The starting design is a 113-residue nanobody set against a mostly helical surface of its target, the pentacotripeptide-repeat region of a PRORP domain-containing protein from Selaginella moellendorffii. All structures and binding outcomes here are computed, and none has been checked by experiment.

Target sequence: MNLGGVLADEITFTGVLTACNHLGLLAECWEFVLSMSADYHLAPAMEHYCSVVDILGRSGQLKNAEEIIRQEEEEQGSSSGAAAWRALLAASKMQKDGARAIRSARSVIRLDGGKSLPFIVSVGL

Starting nanobody: DVQLVESGGGLVQPGGSLRLSCAASESISRHEFMAWYRQGPGEQRELVAVINSKFPTMYADSVKGRFTISRDNAKNMVYLLMSNLRPEDTAVYYCNRSRSQPWGQGTQVTVSS

Numbering runs sequentially along each chain, without an antibody scheme. The binder's F33 in CDR1, V50 in CDR2 and framework L47 cover a hydrophobic patch around target W30 and L34. CDR2 also reaches the target helix running from N64 to E75. In CDR3, R99 forms a salt bridge with target E31, while S98 and Q101 hydrogen-bond to target D39.

## Mutant 1: positions 97 and 100

Q: What is the expected binding outcome of R97->S with S100->G?

A: Probably much diminished binding. Both CDR3 residues start at the fringe, R97 grazing target L34 and A38, and S100 grazing target M1 and D39. The mutant has no reliable pose. Such light contacts do not explain the loss, though a more flexible loop might.

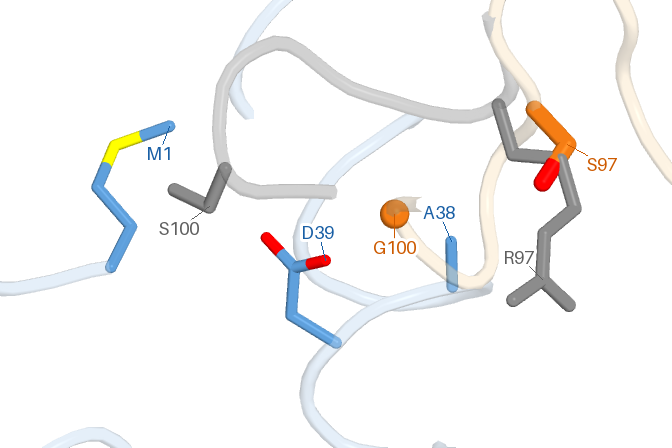
S100->G and R97->S, overlaid on the earlier pose near target M1, A38 and D39, with old side chains gray, new ones orange and target residues blue. Here and below, any dashes link polar atoms that lie close in one sampled model; only those that persist from model to model count as bonds in the text.

## Mutant 2: positions 53 and 100

Q: In the model, do S53->H and S100->V tighten or loosen the complex?

A: They loosen the modelled complex greatly, leaving no dependable placement. Beforehand, S53 in CDR2 only brushes target Q71, and S100 is similarly peripheral, so the contacts offer no clear cause. The starting design remains the running best.

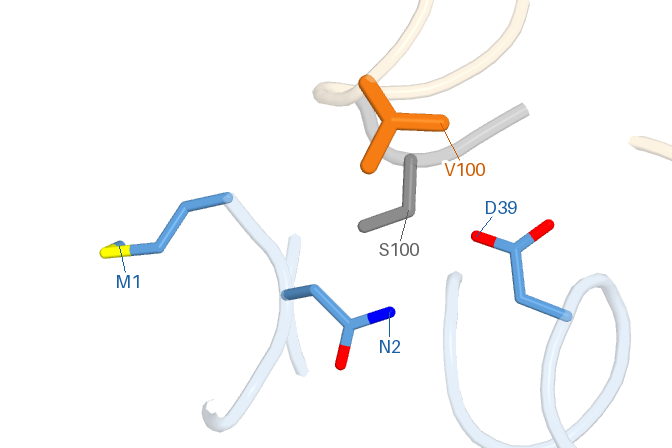
S100->V beside target M1, N2 and D39.

## Mutant 3: positions 55 and 59

Q: Would F55->Y with Y59->F make a stronger or weaker predicted binder?

A: Stronger, by prediction, and both CDR2 mutations enter the running best. F55 lies against target W30, Y49 and I68, whereas the more polar Y55 keeps only I68. Position 59 has no lasting contact either way. Binder Q101 gains a hydrogen bond to the backbone of target A38, while the backbone of binder K54 loses one to target Q71. This exchange does not clearly explain the gain.

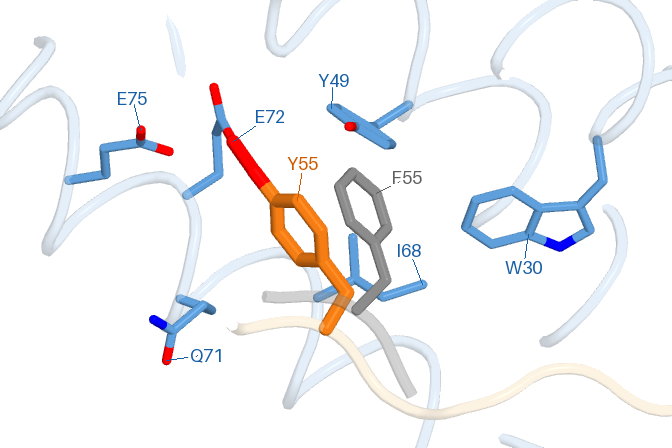
F55->Y among target W30, Y49, I68 and Q71.

## Mutant 4: position 101

Q: Is Q101->K neutral as far as predicted binding goes?

A: Yes, about neutral, and it is not kept. Lysine still rests on target A38 but gives up glutamine's hydrogen bonds to that residue's backbone and to target D39. Binder S100 picks up a bond to D39, which may compensate.

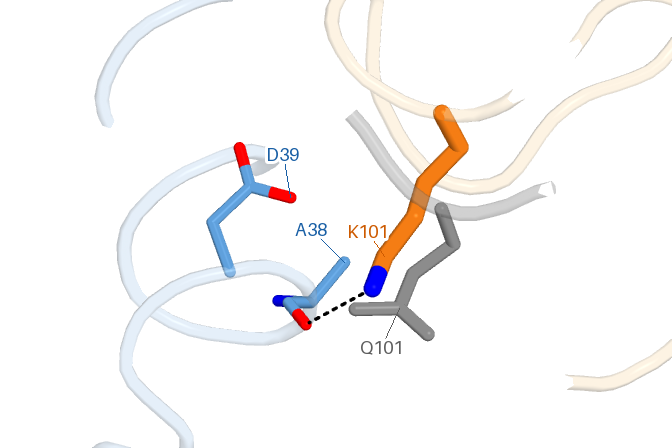
Q101->K beside target A38 and D39.

## Mutant 5: positions 53 and 101

Q: How is binding expected to respond to S53->R with Q101->A?

A: It probably improves greatly, and this mutant becomes the running best. Where serine has no stable contact, the long, positive R53 forms a salt bridge with target E75. A101 surrenders the hydrogen bonds to target A38 and D39. Elsewhere, binder N52 bonds to target Q71 and binder T57 settles on target W30, while binder P56 eases off target N64. The salt bridge is a plausible contributor, but neither mutation is tested alone.

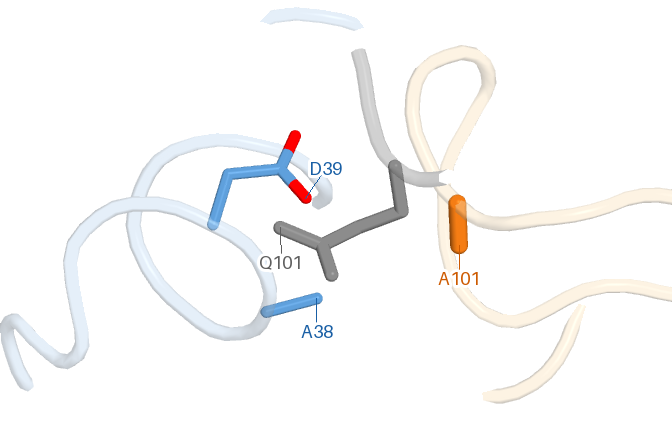
Q101->A next to target A38 and D39.

## Mutant 6: positions 55 and 56

Q: Does the computed complex tighten or loosen with Y55->R and P56->K?

A: The computed complex loosens, so the pair is dropped. Y55 now leans on target E67, but R55 finds no steady partner, and K56 takes over that contact. Despite new CDR2 contacts with target Q71 and N64, binder T57 and M58 lose their packing on target W30 and A27, respectively. Replacing a ring and a rigid proline with flexible chains may unsettle the loop.

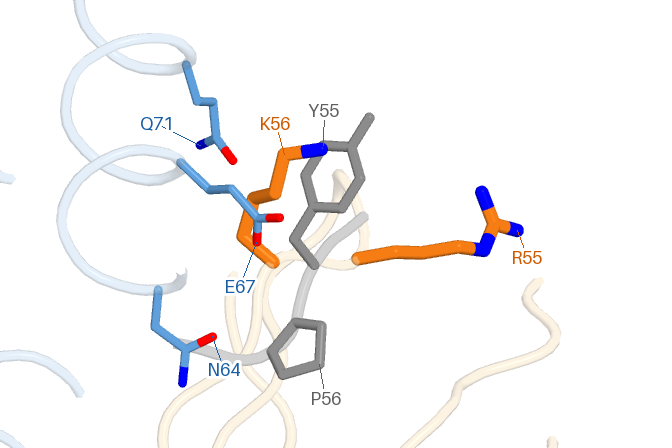
P56->K and Y55->R near target N64, E67 and Q71.

## Mutant 7: positions 33 and 55

Q: With F33->Y and Y55->F, is the binder predicted to be stronger or weaker?

A: Far weaker in the prediction. F33 nestles among target W30, V33, L34, S37 and P44, while Y33 holds only L34, suggesting that its hydroxyl suits this largely nonpolar site poorly. F55 trades target E67 for W30, I68 and Q71. The nanobody shifts, breaking the links from its N52 to target Q71 and from its R53 to target E75.

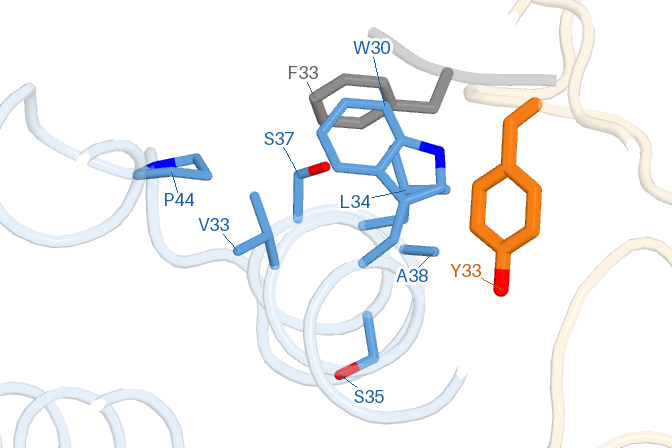
F33->Y with target W30, V33, L34, S37 and P44.

## Mutant 8: position 98

Q: Is S98->E a neutral change for modelled binding?

A: No, it is predicted to be severely detrimental. The small serine fits against target L34 and hydrogen-bonds to target D39. With glutamate, no trustworthy pose emerges. A longer, negative side chain probably crowds the site and repels the aspartate.

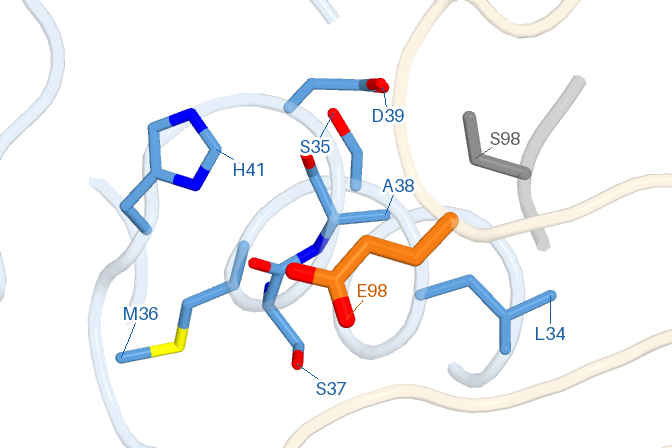
S98->E, overlaid on the earlier pose near target L34, S35, A38 and D39.

## Mutant 9: positions 53 and 98

Q: What are R53->V and S98->M expected to do to binding?

A: Probably diminish it sharply. The model cannot place this mutant with confidence. Valine cannot reproduce arginine's salt bridge to target E75, and methionine lacks the hydroxyl that serine offers target D39. Either loss could matter.

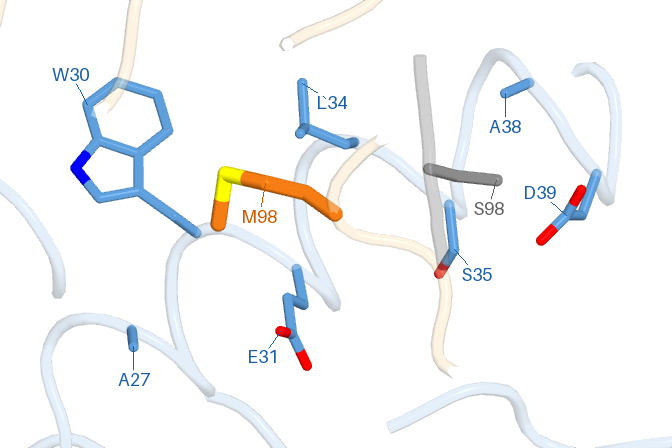
S98->M near target E31, L34, S35, A38 and D39.

## Mutant 10: positions 52 and 53

Q: In the model, do N52->I and R53->K make the complex tighter or looser?

A: Much looser, with no convincing modelled pose. Isoleucine cannot supply the side-chain hydrogen bond that N52 makes to target Q71. Lysine keeps the charge that pairs with target E75, but has less reach and fewer hydrogen-bond donors than arginine. The two effects cannot be separated.

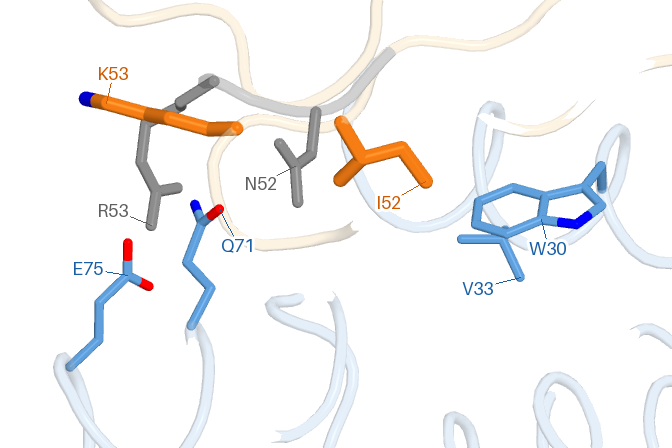
N52->I and R53->K, overlaid on the earlier pose with target W30, V33, Q71 and E75.

## Mutant 11: positions 97 and 99

Q: Would you predict a stronger or weaker binder from R97->L with R99->K?

A: Neither; predicted binding is comparable, and the running best stands. R97 rests on target A38, whereas leucine only skims target L34 and A38. K99 still lies against target E31, with a backbone hydrogen bond in place of arginine's salt bridge. That bridge therefore seems dispensable here.

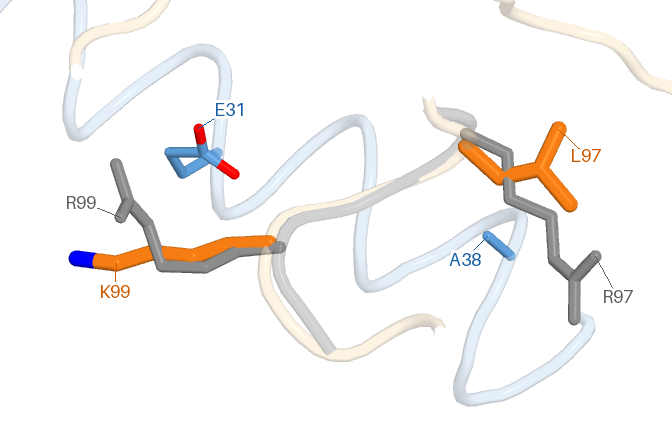
R99->K and R97->L beside target E31 and A38.

## Mutant 12: positions 33 and 56

Q: Is F33->Q with P56->L neutral for computed binding?

A: No, the computed effect is very harmful. Of phenylalanine's broad contact patch, glutamine retains only target L34. L56 reaches target E67, I68 and Q71, where proline merely brushes target N64, but binder T57 and M58 come away from target W30 and A27. Added packing along that helix apparently cannot offset the losses around the hydrophobic centre.

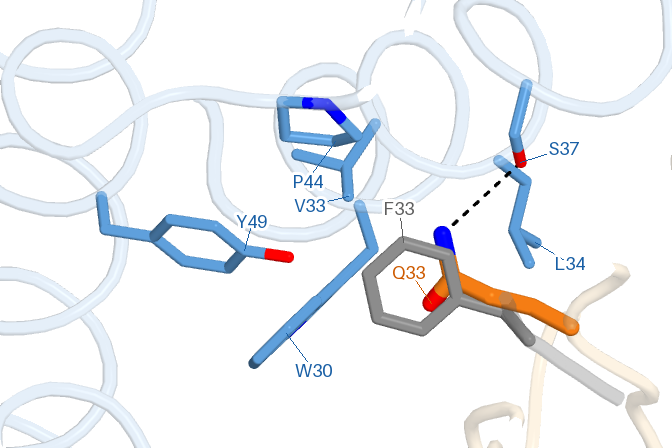
F33->Q among target W30, V33, L34, S37 and P44.

## Mutant 13: positions 59 and 97

Q: What binding outcome is expected from F59->S with R97->Y?

A: Probably little change, and neither is carried forward. Binder position 59 bonds to target Q61 through its backbone, which serine does as well as phenylalanine. Y97 sits on target A38 as arginine does. Binder S100 gains a hydrogen bond to target D39, and binder N52 loses its bond to target Q71.

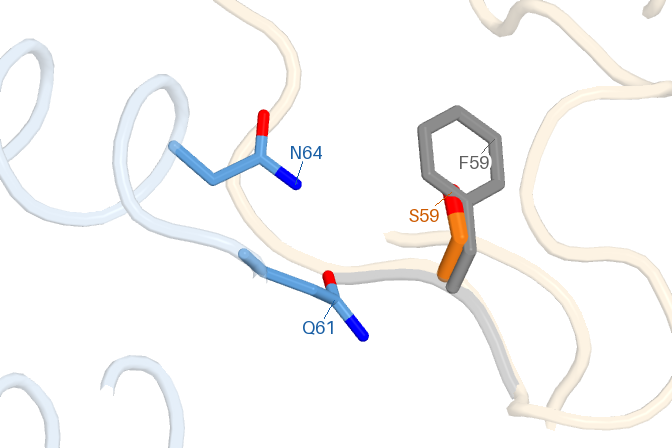
F59->S near target Q61 and N64.

## Mutant 14: positions 33 and 52

Q: Do F33->Y and N52->Q tighten or loosen the modelled complex?

A: They loosen it in the model, and the pose moves. Y33 slides from the site around target W30, V33 and P44 toward target E31, S35 and A38. Q52 lies on target L34 instead of bonding to target Q71. Binder L47 and V50 both lose L34, and binder R53 loses its salt bridge. Both Y33 mutants shift, which points to the hydroxyl, although each has a second mutation.

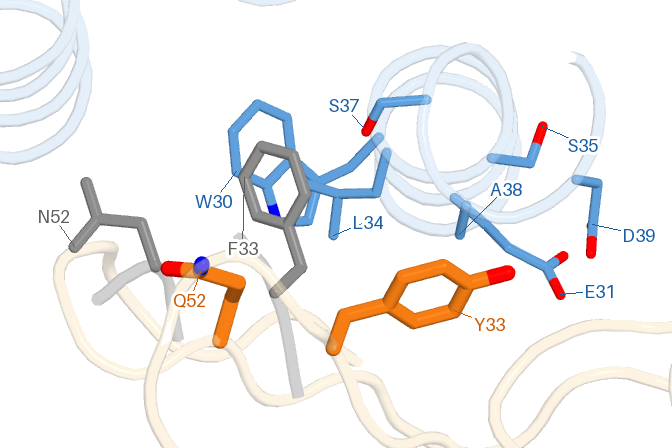
F33->Y and N52->Q with target W30, E31, L34, S35 and A38.

## Mutant 15: positions 59 and 99

Q: If F59->K and R99->G are made, is predicted binding stronger or weaker?

A: Much weaker by prediction, with no credible pose. Glycine removes the side chain that packs and pairs with target E31, and may make CDR3 floppier. Lysine could in principle keep the backbone bond from position 59 to target Q61, so glycine is the likelier cause, though this is unproven.

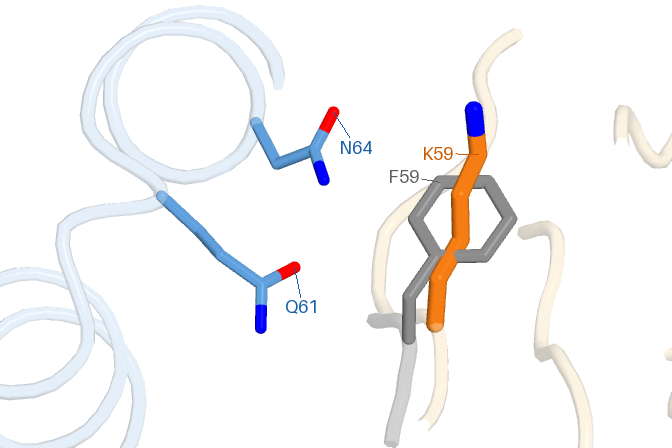
F59->K near target Q61 and N64.

## Mutant 16: position 52

Q: As far as predicted binding goes, is N52->R neutral?

A: No, it is predicted to be beneficial, and it joins the running best. In place of asparagine's hydrogen bond to target Q71, arginine stretches against target Y49 and forms salt bridges with target E72 and E75. Its length and charge appear well matched to this acidic patch. Framework D61 also gains a hydrogen bond to target S59.

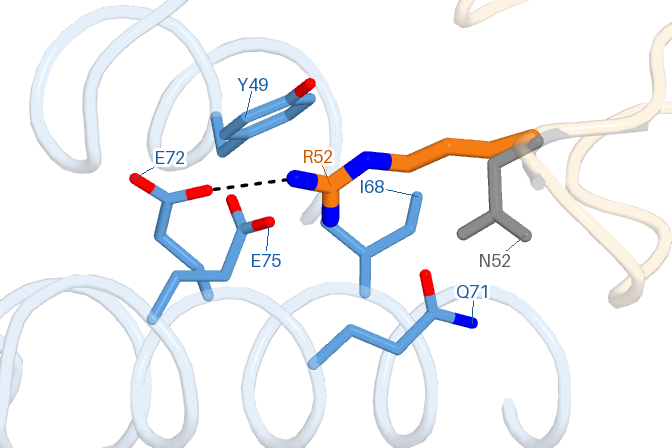
N52->R among target Y49, I68, Q71, E72 and E75.

## What the target wants

The best design overall is mutant 16, which carries N52->R, S53->R, F55->Y, Y59->F and Q101->A. It is predicted to bind far better than the start, with a confidently modelled interface.

Final nanobody: DVQLVESGGGLVQPGGSLRLSCAASESISRHEFMAWYRQGPGEQRELVAVIRRKYPTMFADSVKGRFTISRDNAKNMVYLLMSNLRPEDTAVYYCNRSRSAPWGQGTQVTVSS

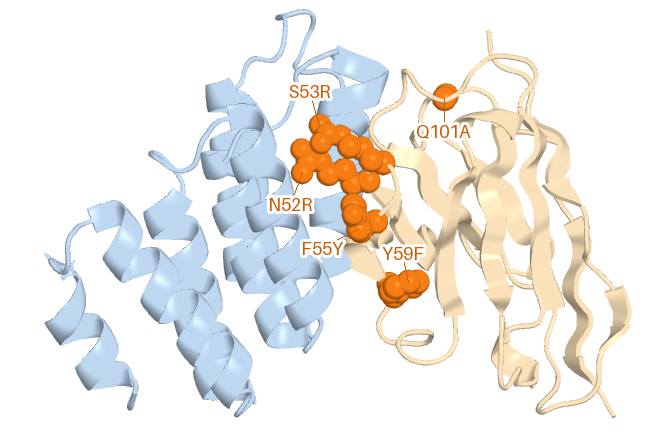
The whole final complex, with the target pale blue, the binder pale orange and side chains that differ from the start as orange spheres.

The predictions favor a hydrophobic centre, with binder F33, L47 and V50 covering target W30 and L34, and binder T57 and M58 adding to the packing on W30. Beside it, they favor arginines at binder positions 52 and 53, facing the acidic patch of target E72 and E75. In CDR3, they favor a small hydrogen-bonding serine at 98 for target D39 and a long, positive side chain at 99 against target E31, which framework Y37 also engages. Binder positions 59, 97 and 101 accept some variety.

The clearest single change to avoid is glutamate at binder position 98. On the less certain evidence of paired mutations, the predictions also disfavor more polar replacements for the binder's F33, replacing its P56 or S100, methionine at 98 and glycine at 99.